# Side-chain swaps in a nanobody against a Nannocystis DUF4180 protein

The target is a DUF4180 domain-containing protein from Nannocystis.

Target sequence: MTAPQLRQIGATQILVLPDTGPSIGTVDDAIQLIGDASGSGADTVVIPVARLHSDFLVLRTRMAGEFTQKFVIYQRRLVLLGDLSLALIDSDALRDYVREANRGDSVWFFADWPELERRLAGDPG

Starting nanobody, numbered sequentially rather than by an antibody scheme: QVQLVESGGGLVQAGGSLRLSCAASESLSSIYDIGWFRQAPGPEREFVATINLGLDKLYYRNSVKGRFTISRDNAKNTVYLQMNNMKPEDTAVYYCAALILTGYSWGDVEVYWGQGTQVTVSS

Computed backbone of the complex, before any changes:
Amino acid sequence: MTAPQLRQIGATQILVLPDTGPSIGTVDDAIQLIGDASGSGADTVVIPVARLHSDFLVLRTRMAGEFTQKFVIYQRRLVLLGDLSLALIDSDALRDYVREANRGDSVWFFADWPELERRLAGDPG
Amino acid sequence: QVQLVESGGGLVQAGGSLRLSCAASESLSSIYDIGWFRQAPGPEREFVATINLGLDKLYYRNSVKGRFTISRDNAKNTVYLQMNNMKPEDTAVYYCAALILTGYSWGDVEVYWGQGTQVTVSS
Repeated sequence: MTAPQLRQIGATQILVLPDTGPSIGTVDDAIQLIGDASGSGADTVVIPVARLHSDFLVLRTRMAGEFTQKFVIYQRRLVLLGDLSLALIDSDALRDYVREANRGDSVWFFADWPELERRLAGDPG
Repeated sequence: QVQLVESGGGLVQAGGSLRLSCAASESLSSIYDIGWFRQAPGPEREFVATINLGLDKLYYRNSVKGRFTISRDNAKNTVYLQMNNMKPEDTAVYYCAALILTGYSWGDVEVYWGQGTQVTVSS
């Protein structure tokens, strides 16, 4: 398996998960990733959408809500990166959830790496 | 505001063919993802085929691969679904849907749906 990688964009230290590996979505997964980020000095974790459990974005399962809540509690930023277009077409609730999350600083949803870089580079300090 | 108008639905015999059209009120170049969903009597609407115009890629539900072809005509701002070798299980209301990016993140999207067109496959 390809290991997670550390990357830096401006002042932000990022733990980037590989595109392949076991599915991610449980609270235990979130706690492990937050621990990995803390141990490596990262304040931000990037998870490719392809790694997510198939029910993650099905909001009635509460999987995304419980997972993301851990990142808020432990003050680490979560970025979900990849193609969400089909899920966003199919769910008004998901569109509302994503819109509200992207207005904040804790949980972000982007299609690709250049858009994430643009968001992070807006205030280099 | 994007308007999507489906046409081409109707009754077809099993094994037959039908072509659906979705005319968009704006240029397809302003659309990130556009395609077809269908709703049969039952629990939920399902994805059929889409064109991701941002990545220039086509996606199909597995059960329609090899039988259905999605295509576009940019000059007419129209997306097509060619449905061949149709089966009774393809019976549904078919909807065109489009996603437009209004900014730089998934928080900046608009989604538009057509009115739907009935497709019925008789055995």

All structures and binding outcomes here are computed predictions, not laboratory measurements.

## 1. Y32L

Y32L, in CDR1, is predicted to destabilize the complex, so the starting design remains the incumbent. The tyrosine rests against target S85, whereas leucine finds no lasting partner. Elsewhere, binder N52 and Y59 gain hydrogen bonds to target S85 and D83 respectively, but binder W106 loses its main-chain bond to target F109. The new bonds apparently do not cover the losses.

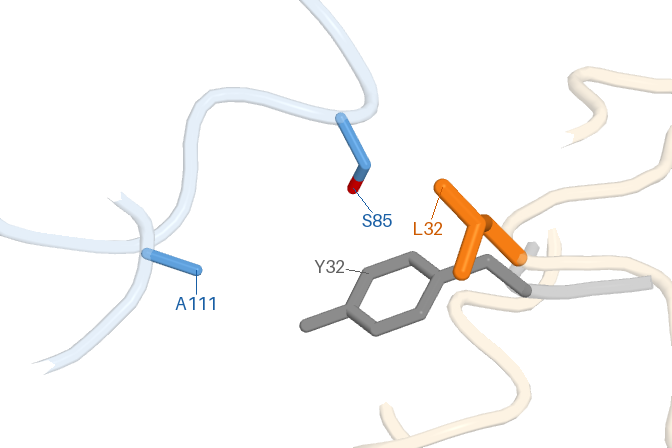
Y32L, with the old side chain in gray, the new one in orange, and target S85 and A111 in blue. In every panel, a dashed line is a polar contact in that particular model; the description keeps to bonds found in a majority of the models.

## 2. W106M

Predicted binding is weaker with W106M in CDR3. The tryptophan touches target D83, L84, S85, L88, F109, F110 and A111, hydrogen-bonds to the backbone of G82 and F110, and pairs its own main chain with that of F109. Methionine keeps only the contacts with L84, S85, L88 and A111, suggesting that a slim, flexible chain cannot replace the broad indole ring.

Binder Y32 also leaves target S85, and binder D33 ends up near the similarly charged target D83. A new hydrogen bond from binder Y59 to D83 does not rescue the mutant.

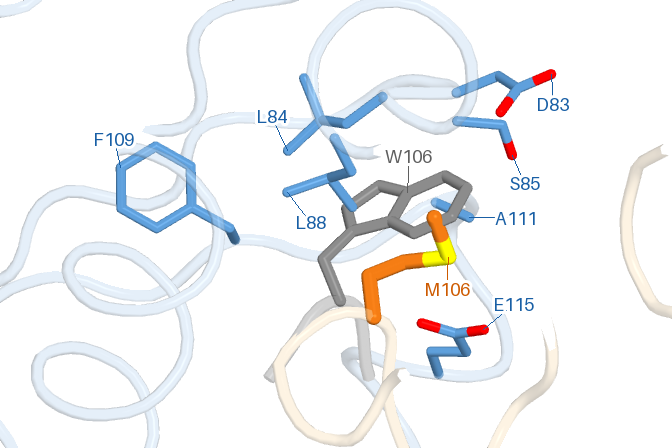
W106M among target residues including L84, S85, L88 and A111.

## 3. W106L

W106L is predicted to be harmful. Leucine reaches target L84, L88, F110 and A111 but makes none of the tryptophan's hydrogen bonds. Binder N52 and Y59 gain bonds to target S85 and D83, while binder D33 again sits near that aspartate. Hydrophobic character alone seems insufficient at position 106.

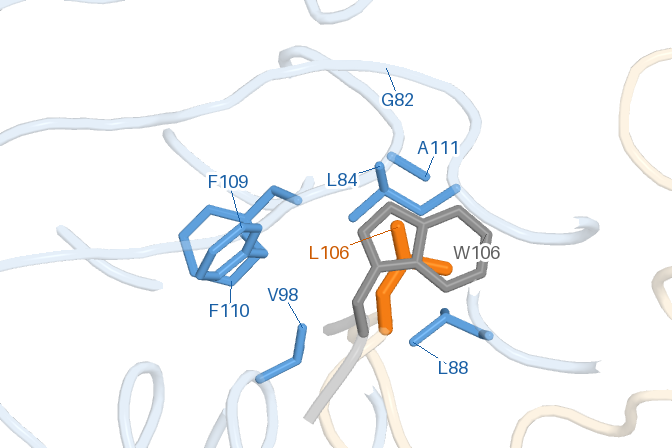
W106L with nearby target residues including L84, L88, F110 and A111.

## 4. V109F

The CDR3 swap V109F is predicted to destabilize the complex severely. In the incumbent, the valine lies against target R95. The mutant cannot be placed reliably on the target, so there are no new contacts to interpret. The phenyl ring may be too bulky or may disturb the loop, but that is a guess.

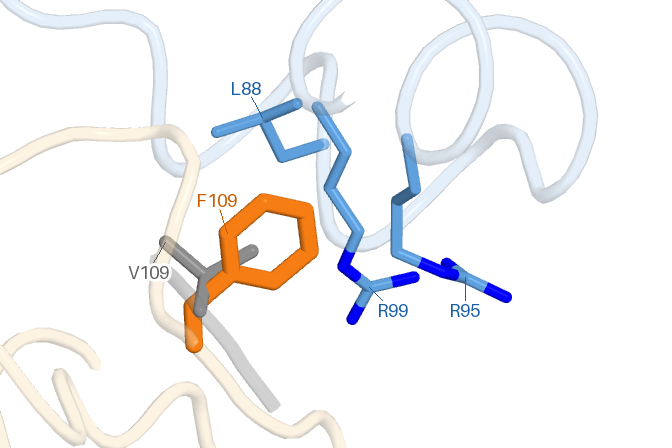
V109F beside target L88, R95 and R99.

## 5. Y59F

Y59F, in CDR2, is predicted to stabilize the complex, and this mutant becomes the incumbent. The tyrosine only grazes target D83, and phenylalanine, lacking the hydroxyl, has no persistent contact. Meanwhile, binder N52 gains a hydrogen bond to target S85, so the benefit may be indirect. That bond also appears with Y32L and W106L, however, and evidently does not guarantee an improvement.

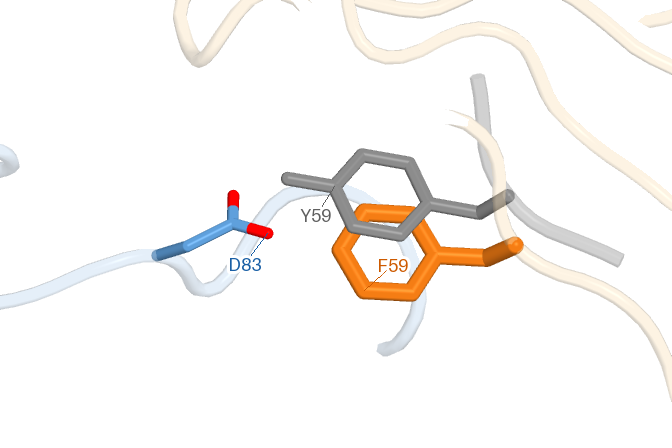
Y59F shown with target D83.

## 6. S105K

With S105K added in CDR3, predicted binding is much weaker. The serine hydrogen-bonds to target N102 and touches F110. Lysine keeps the F110 contact, but gives up the bond and brings its positive charge near target R119. Next door, binder W106 loses its hydrogen bonds to the backbone of target F109 and F110.

Repulsion and a disturbed tryptophan probably outweigh a new salt bridge between binder E44 and target R60.

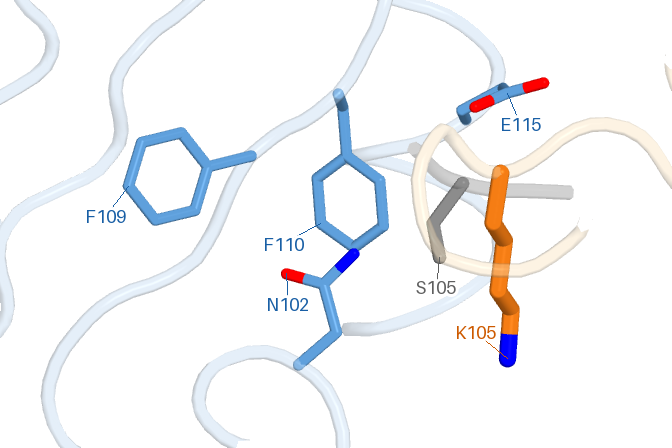
S105K next to target N102, F109, F110 and E115.

## 7. L55F

The CDR2 swap L55F weakens predicted binding. Leucine leans on target D83, and the larger phenylalanine fails to hold that contact. The bond from binder N52 to target S85 disappears too, and binder D33 comes close to the negative charge of D83. The rigid ring may fit this edge of the site less well and unsettle its neighbors.

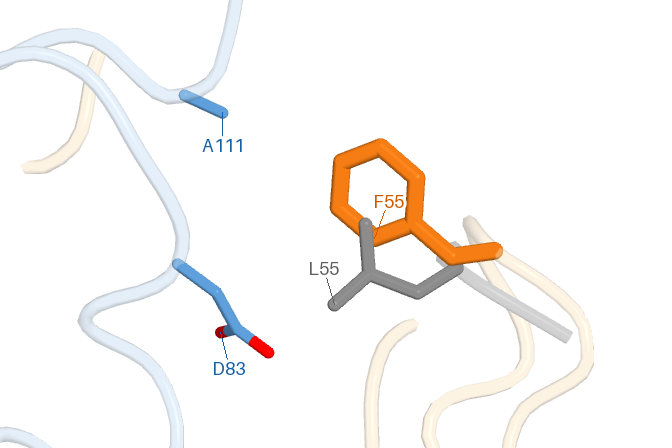
L55F with target D83 and A111.

## 8. W106K

W106K is predicted to be very harmful. No trustworthy arrangement of the complex emerges, so the lysine's contacts are unknown. A plausible reading is that the swap removes the tryptophan's packing and hydrogen bonds while pushing a charge toward the nonpolar target residues L84, L88 and F110.

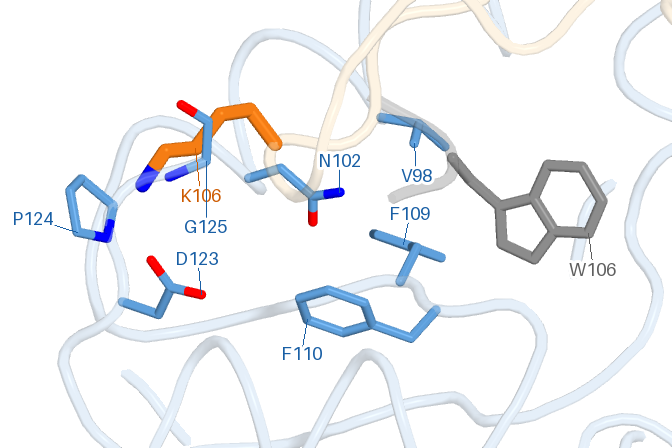
W106K laid onto the incumbent's pose, with target residues including V98, N102, F109 and F110.

## 9. V109P

Predicted binding is far weaker for V109P. As with V109F, the mutant's placement is too uncertain to show what replaces the valine's contact with target R95. Proline restricts the backbone and removes its amide hydrogen. Since two very different replacements both fare badly, valine may help maintain the shape of CDR3.

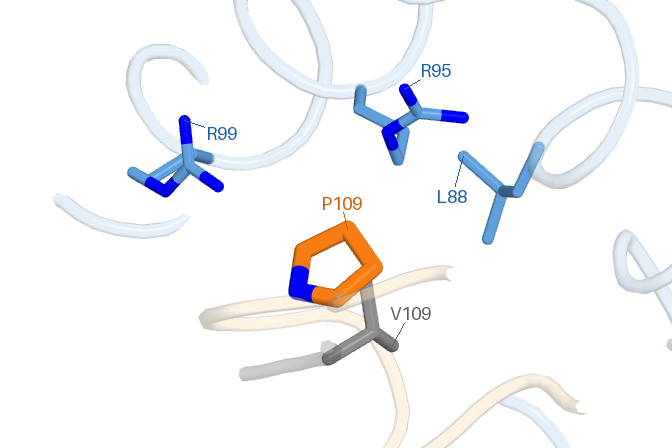
V109P alongside target L88, R95 and R99.

## 10. D33H

D33H, in CDR1, is predicted to be helpful and joins Y59F in the incumbent. Histidine preserves the aspartate's hydrogen bond to target S85 and its contacts with S85 and I89, and it also reaches L86. The ring likely helps by covering more of this hydrophobic helix face while still offering a polar partner. It also removes a negative charge that approaches target D83 in several earlier mutants, which may contribute.

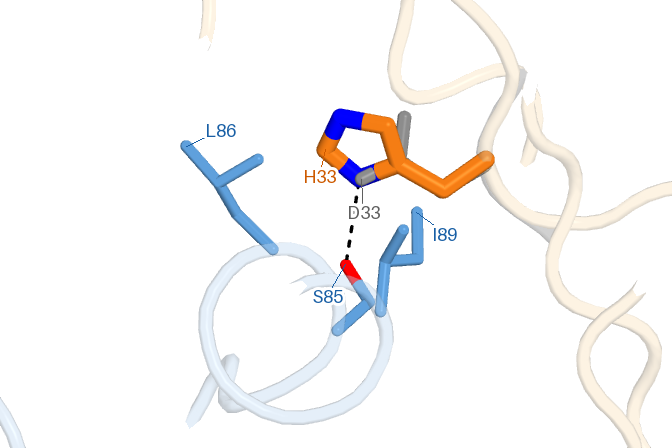
D33H facing target S85, L86 and I89.

## 11. D56S

The CDR2 swap D56S leaves predicted binding essentially unchanged and is not carried forward. Neither aspartate nor serine engages the target consistently, which probably explains why removing this charge matters so little.

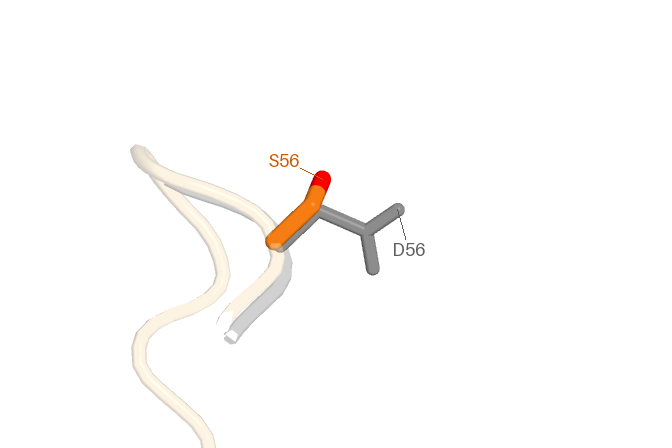
D56S, with no target residue near enough to be drawn.

## 12. L99S

L99S, in CDR3, is predicted to destabilize the complex greatly. Leucine spans target S85, L88 and I89 along one side of a helix, whereas serine reaches only I89. A small polar group presumably leaves a gap over a surface that suits a larger hydrophobic side chain.

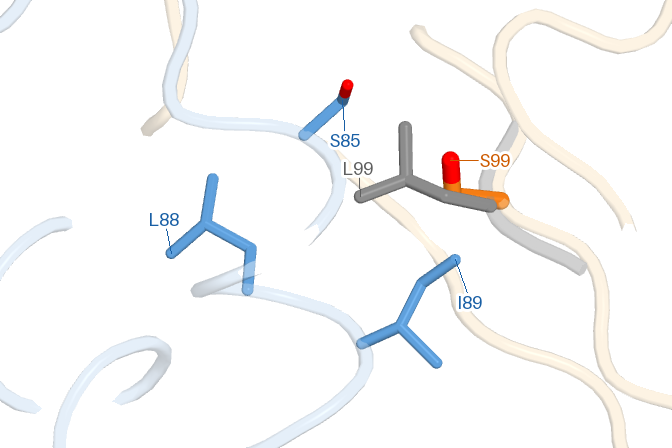
L99S opposite target S85, L88 and I89.

## 13. L101R

Predicted binding is stronger with L101R in CDR3, making Y59F+D33H+L101R the incumbent. The leucine has no regular partner on the target, but arginine forms a salt bridge with target E115. Its length and positive charge appear to add an interaction without sacrificing an existing one.

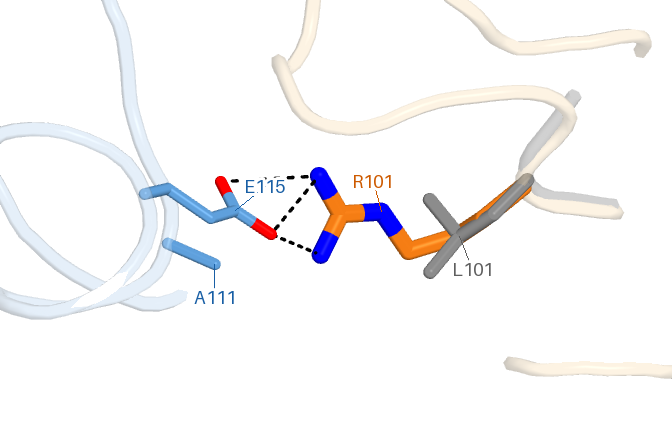
L101R near target A111 and E115.

## 14. W106M

On the current incumbent, W106M is predicted to be strongly harmful. Methionine retains more than it does in mutant 2, touching target L84, S85, L88, F109, F110 and A111 and keeping the main-chain bond to F109. It still loses the D83 contact and the hydrogen bonds to the backbone of G82 and F110. Touching nearly the same residues is apparently no substitute for the indole's shape and hydrogen bonding.

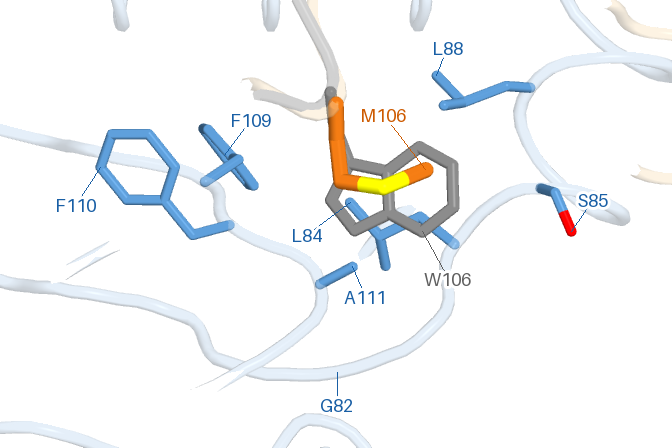
W106M surrounded by target residues including G82, L84, L88, F109 and F110.

## 15. W106F

W106F makes predicted binding much weaker, so the tryptophan stays. Phenylalanine contacts target D83, L84, S85, L88, F110 and A111, but loses the F109 contact and all the hydrogen bonds at this position. Its ring is smaller than indole and has no NH donor, suggesting that the site needs more than aromaticity.

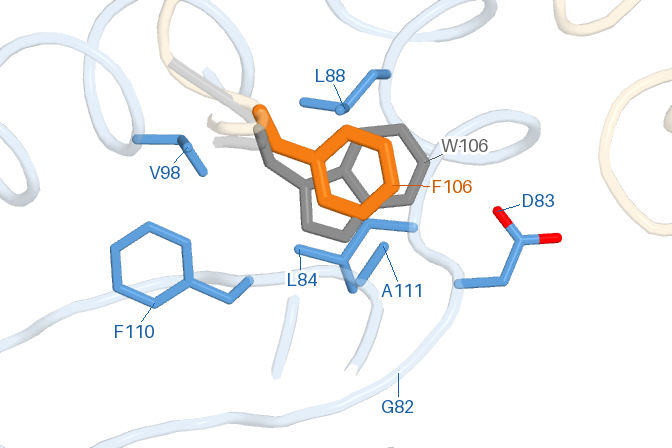
W106F amid target residues including G82, D83, L84, L88 and F110.

## The best design and what the target wants

The best design is D33H+Y59F+L101R. Its predicted binding is much stronger than that of the starting nanobody, and its interface is modelled with confidence.

Final sequence: QVQLVESGGGLVQAGGSLRLSCAASESLSSIYHIGWFRQAPGPEREFVATINLGLDKLFYRNSVKGRFTISRDNAKNTVYLQMNNMKPEDTAVYYCAALIRTGYSWGDVEVYWGQGTQVTVSS

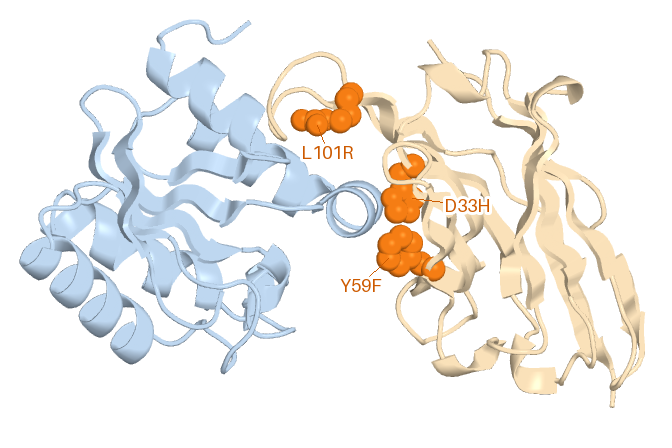
The whole final complex, with the target in pale blue, the binder in pale orange and the side chains of D33H+Y59F+L101R as orange spheres.

Above all, the predictions favor tryptophan at binder position 106, where it combines packing around target L84, L88 and F110 with hydrogen bonds to the target backbone. Methionine, leucine, phenylalanine and lysine all fall short. Beside it, they favor the small, polar S105, which bonds to target N102.

Along the target helix from S85 to I89, the preferred binder residues are a hydrophobic L99, a histidine at 33 that both packs and hydrogen-bonds, and Y32. Binder framework residues F37, F47 and W113 also cover this helix, and binder N52 bonds to target D83 and S85, though no mutant tests these four. Around the edge, the predictions favor binder R101 opposite target E115, L55 against target D83, and phenylalanine over tyrosine at 59. Position 56 tolerates serine.

The changes to avoid in the binder are shrinking L99 to a polar residue, placing a positive charge at 105 near target R119, and enlarging L55 to a ring. Phenylalanine and proline at binder position 109 are also strongly disfavored, even though the valine there is not among the final design's consistent contacts.